# A minibinder against citrate lyase holo-[acyl-carrier protein] synthase

Target sequence: MFKLSVLDGPQVDLGQMLAAKDARMTKEYDWLKANPDTTLLHVTLRIPGPVKTGKRVVTVFTAAMQALQDQLQPNVQGMQIESLPTGPEAYLAVHMDPVSLKRRMIGFEQQQRFCDLLDLDVVTLQGEELHQVSRTDFKLPPRACLVCGGDAKACARSRRHGLPEVQAAVEAIIKEGWTTHG

Starting binder, 94 residues: GELSDDVLDDDEMEEYYYIMWFLNEHIDDFLKLIAEPEVDLEKIKWHRRVYDMFRRYLRDAYRKKPAKIVKELMERLEEFRVILEDFERRYGLQ

Modelled complex:
């Protein structure tokens, strides 16, 4: 049987991942400076392993971000989607207090299977420092493991599932894609 | 008492688990590089830059949330530092 991988982007290494993390901090700062009185929503994907993107990954991510933007109207001041070798990313400047925005994003996380892959960071600039609203501030139950449905933190710590098994679960989610409500 | 990972949420713990995988791959790649008959000095410089970036990343991460997995990453990075600096001295790169 022949299967095409949806993780068909380039391989990245530790240095590229660290450089991407540094670039994200700079971009977050620049967005908040350019859009005073907003809260920044910075969206990335939780894809394990050295391949972080692909053609379908970008397509599905873009559809999800368009849905997110529509749901936040009229509060969205700006949005940018970037297709990077380290994965697609989105930046949304939102006229909403950080706690309310985080609560909305927790709700968004539950809307479709693809949302299980989303990392939805709510970021503010307090003086010259970036601050992120923590998921733990809301006393949420643990997120479910993508492979077995159990406690994701426990599965990761115990190494219950190897990288190929997690990647297969991620691939299945991406293949299911984003359902646009019609 | 002892450090734990209770301060980390599920996403943070998962991220550090995969960062450990990336670090181990980086170290393995370095060991292959220095085993070659002719050493590519640009790749050595890249490994040094990555070490410097990761040291800063882990120090900041530990300062914000001292967690067991972060300390484990720091310990693994220290093992790499010893190997990297020993090689740099032998090649006169310091």

The target is citrate lyase holo-[acyl-carrier protein] synthase from the Terrabacteria group. The site comprises a target helix bearing L14, M17, L18 and K21, the stretch of loop from R46 to K52, and a basic flank that includes R143, K153, R157 and R159. The binder's first helix reaches all three regions, while its second lies against target L14 and L18.

All structures and binding outcomes here are predictions, with no measurements behind them. Each candidate is one edit to the incumbent, the best design so far.

## The basic flank

The first candidate is D to S at position 11. Binder D11 forms salt bridges with target R46 and R143, and lies close to target D119. The predicted consequence is stronger binding, and this candidate becomes the incumbent. The serine hydrogen-bonds to D119. Replacing a repulsion between carboxylates with a hydrogen bond is probably worth more than the lost salt bridges.

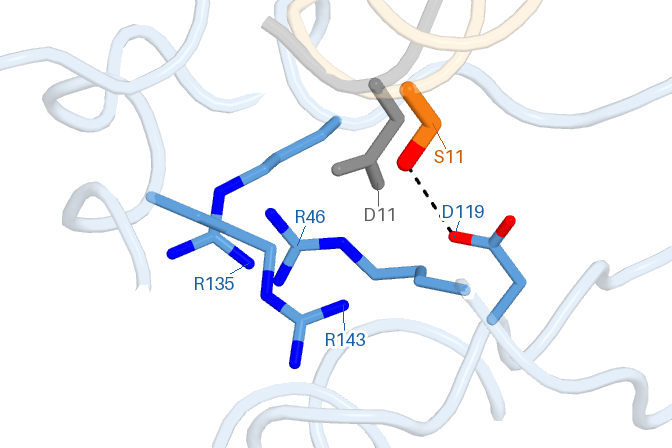
D to S at binder position 11, with the old side chain gray, the new one orange, and target R46, D119, R135 and R143 blue. In every panel, a dashed line is a polar contact in that particular model; the discussion ignores those that don't recur across predictions.

Next is Y to E at position 17, where the tyrosine rests against target R159. Placed in the incumbent, the edit leaves modelled binding about where it was, so tyrosine stays. The glutamate touches target A156 and pairs with R157 and R159, but these salt bridges may only just repay the cost of stripping water from the charges and losing the ring.

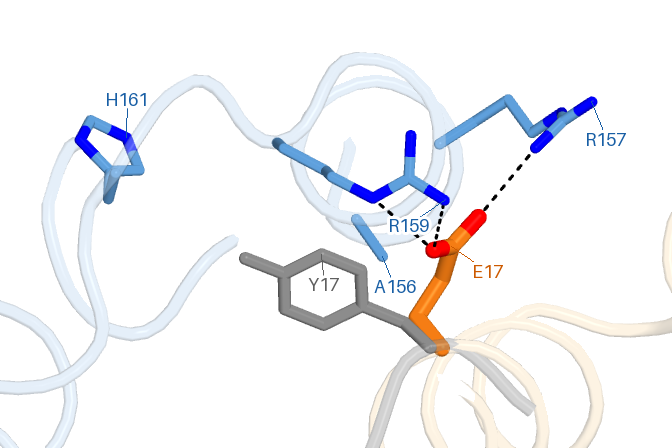
Y to E at binder position 17, with target A156, R157, R159 and H161.

## Around target L14

F to V at position 22 replaces a ring that sits among target V12, D13, L14, M17, P50 and K52. The edit greatly weakens predicted binding and is dropped. The binder can no longer be placed reliably, so there are no new contacts to read. Valine is presumably too short to span the gap between the target's helix and loop.

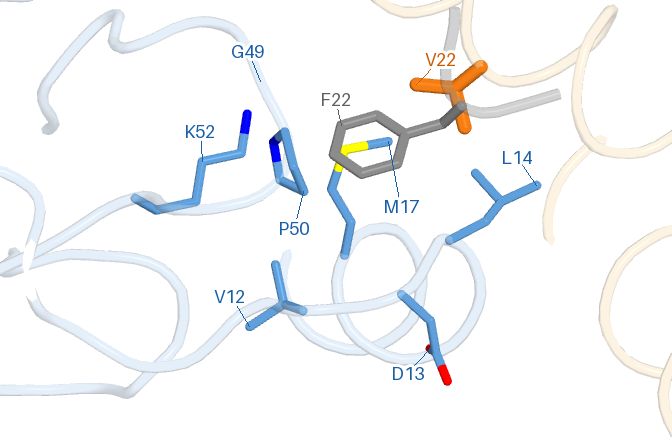
F to V at binder position 22, with target V12, D13, L14, M17, P50 and K52.

H to M at position 26 changes a residue that leans on target L14. In this variant the binder's computed hold is far weaker, and histidine is retained. Methionine still meets L14, while binder D5 loses a salt bridge to target R157 and binder F22 loses touch with target D13. The binder may have shifted, though the local contacts do not explain so large a drop.

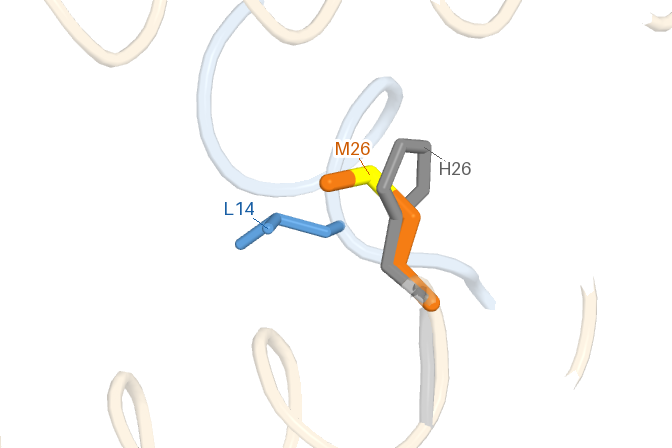
H to M at binder position 26, beside target L14.

F to W at position 22 enlarges the ring lying between target L14, M17 and P50. The thing to know about this edit is that it sharply weakens the predicted interaction, so it is not kept. Tryptophan retains most of phenylalanine's neighbours but loses P50, suggesting that the larger ring cannot seat in the same way.

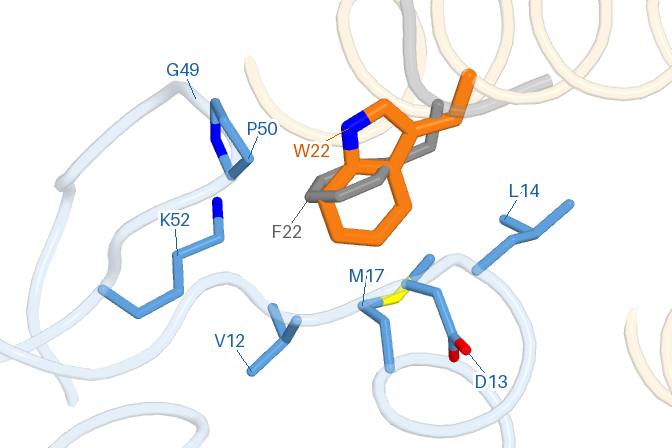
F to W at binder position 22, with target L14, M17, P50 and K52.

## From target R143 to the P50 loop

D to S at position 10 removes an aspartate that contacts target P142 and R143 and hydrogen-bonds to the R143 backbone. The calculation estimates that this boosts binding, and S10 joins S11 in the incumbent. The serine lies against target K153 instead. That exchange of contacts does not obviously account for the gain.

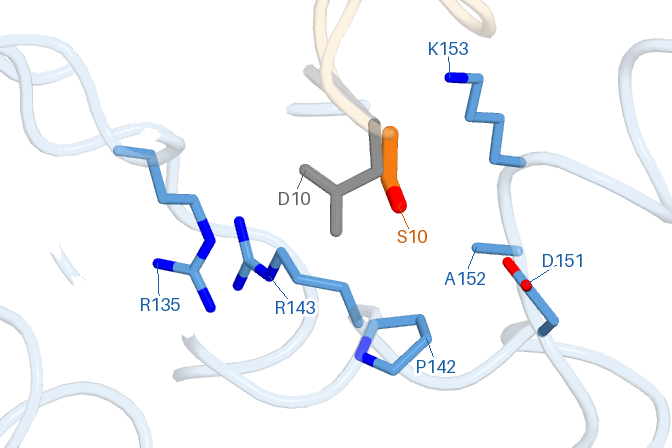
D to S at binder position 10, with target P142, R143, D151 and K153.

F to H at position 22 puts a smaller, polar ring where phenylalanine reaches from target V12 and L14 across to P50. The expected consequence is weaker binding, and phenylalanine stays. Histidine keeps target L14 and M17 and hydrogen-bonds to K52, but gives up V12, D13 and P50. The hydrogen bond seems to compensate only partly for the lost packing.

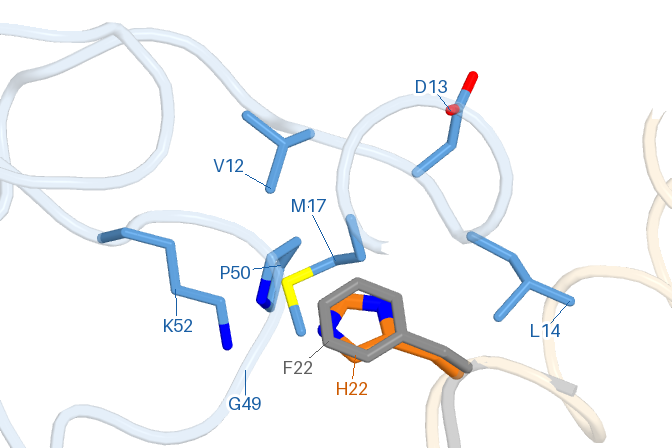
F to H at binder position 22, with target V12, L14, M17, P50 and K52.

W to Y at position 21 replaces an indole that covers target P50 and L163. In the incumbent, this shifts modelled binding unfavorably, and the edit is set aside. Tyrosine only grazes P50 and no longer reaches L163, so the breadth of the indole is probably needed to bridge them.

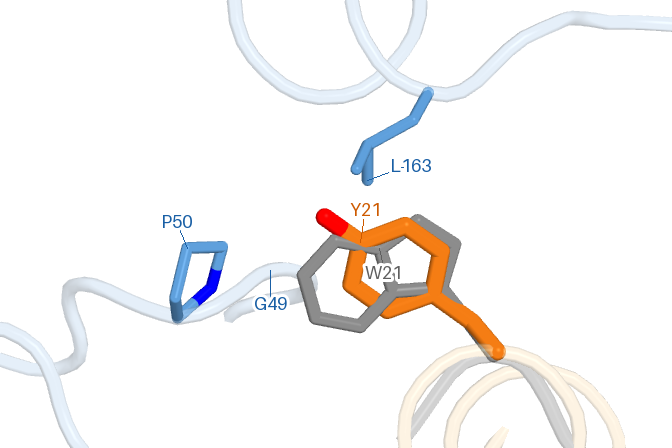
W to Y at binder position 21, with target G49, P50 and L163.

F to W at position 22 comes up again, now with binder S10 present and the phenylalanine among the same neighbours. It greatly weakens predicted binding here too and is discarded. Tryptophan touches target L14, M17 and K52 but misses V12, D13 and P50, which again points to a mismatch in shape.

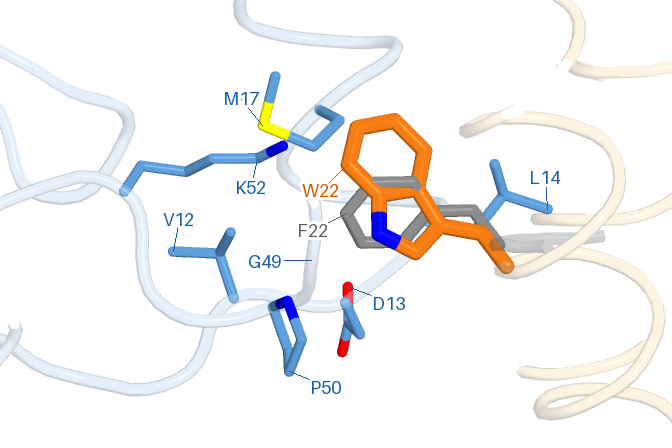
F to W at binder position 22, with target V12, D13, L14, M17, P50 and K52.

## The edge beside target R159

M to L at position 20 alters a side chain that just brushes target R159. The binder's computed hold is essentially unchanged, and methionine remains. Leucine is equally peripheral, which likely explains the indifference. A new salt bridge from binder E72 to target R159 brings no evident benefit.

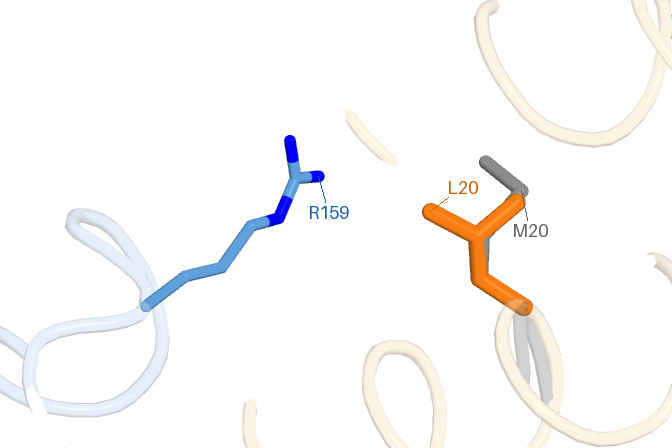
M to L at binder position 20, near target R159.

Y to M at position 17 exchanges the ring resting on target R159 for a flexible, nonpolar chain. What matters is that it strengthens the predicted interaction, and the edit is carried forward. Methionine lies along target A156, R157 and R159, and binder Y18 gains contact with target I47. Since glutamate reaches the same patch without benefit, nonpolar contact with the alanine and the arginine stems may count for more here than charge pairing.

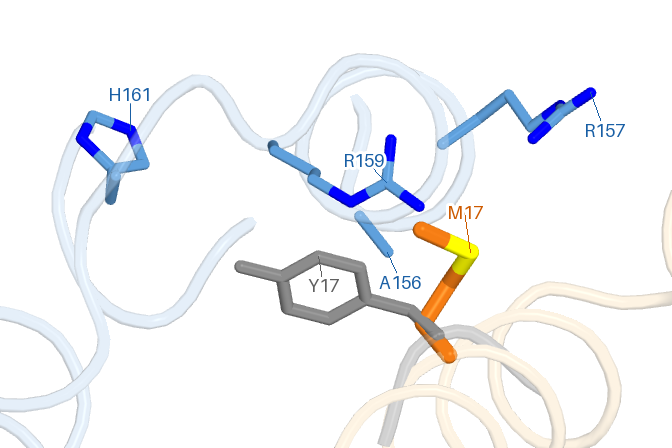
Y to M at binder position 17, with target A156, R157, R159 and H161.

M to W at position 20 adds bulk where methionine skims target R159. By the model's estimate binding diminishes, so the incumbent stands. Tryptophan makes the same glancing contact as methionine and leucine, leaving the loss unexplained.

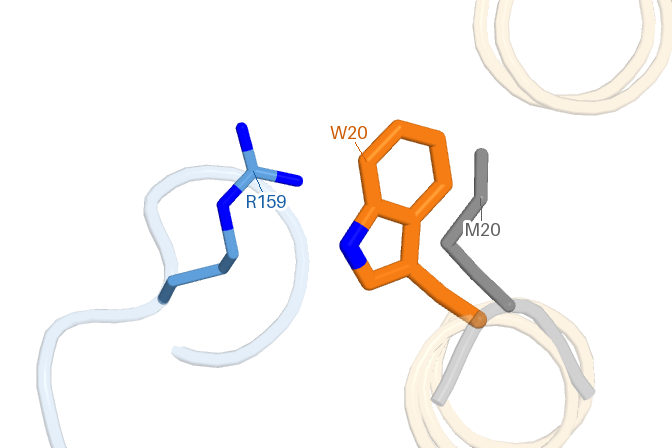
M to W at binder position 20, near target R159.

## The R46 to K52 loop and its basic neighbours

E to R at position 14 reverses the charge of a residue that forms a salt bridge with target R46. The predicted consequence is much weaker binding, and glutamate is kept. The arginine makes only marginal contact with target R46, L146 and A156. Losing the bridge and bringing a positive charge toward R46 probably both contribute.

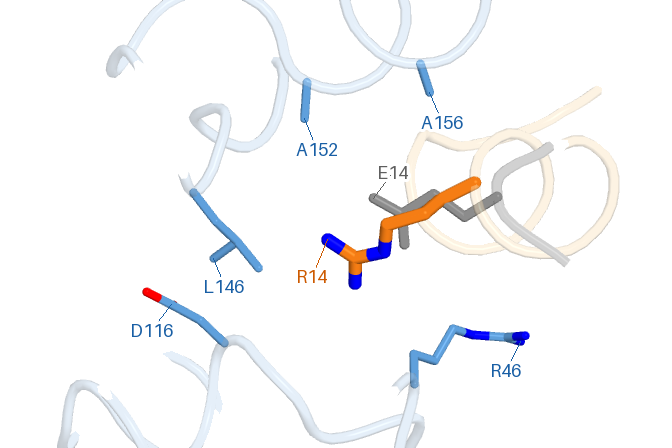
E to R at binder position 14, with target R46, L146 and A156.

S to D at position 10 restores the starting residue where serine now touches target A152 and K153. In this incumbent the edit leaves computed binding about level, so serine stays. The aspartate forms a salt bridge with target R135 and contacts P142, R143 and K153. That bridge, absent in the earlier comparison, may offset serine's advantage, so the preference here seems to depend on the rest of the binder.

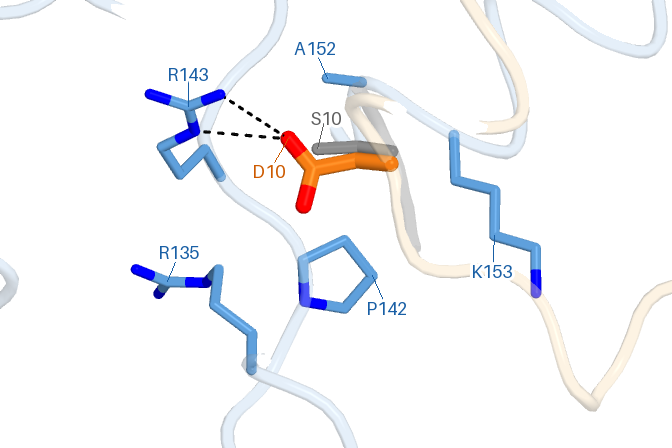
S to D at binder position 10, with target R135, P142, R143, A152 and K153.

Y to D at position 18 swaps a ring lying against target I47 and P48 for a short acid. The edit strengthens predicted binding and is adopted. Aspartate keeps the P48 contact, hydrogen-bonds to the backbone of target G49 and forms a salt bridge with target K52, while binder F22 also picks up G49. The carboxylate plausibly satisfies polar groups on the loop that tyrosine leaves unused.

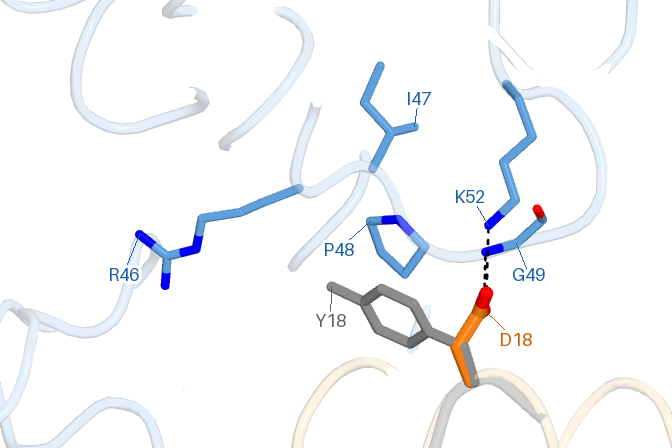
Y to D at binder position 18, with target I47, P48, G49 and K52.

## The whole interface

The best design carries D to S at positions 10 and 11, Y to M at position 17 and Y to D at position 18. Its predicted binding is far better than that of the start, and its interface is modelled with confidence.

Best sequence: GELSDDVLDSSEMEEYMDIMWFLNEHIDDFLKLIAEPEVDLEKIKWHRRVYDMFRRYLRDAYRKKPAKIVKELMERLEEFRVILEDFERRYGLQ

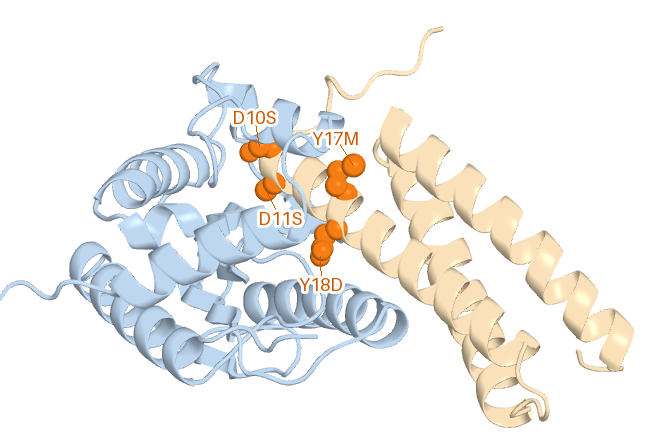
The final complex, with the target pale blue, the binder pale orange and the side chains that differ from the start as orange spheres.

The predictions favor a closely fitted aromatic core: binder F22 between the target's L14 helix and P50 loop, and binder W21 across target P50 and L163. They also prefer histidine to methionine at binder position 26. Binder V50, M53, F54 and Y57 cover the surface around target L14 and L18, though no candidate tests them.

Around that core, they favor acids with well-placed partners, binder E14 for target R46 and binder D18 for target K52. A basic surface does not reward acid everywhere, however. Binder position 17 does best with a flexible nonpolar chain, and position 11, near target D119, with a small neutral one. Serine's advantage at position 10 is less certain.

The edits they count against are resizing the side chain at binder position 22 or making it polar, shrinking the ring at 21, adding bulk at 20, and placing a positive charge at 14.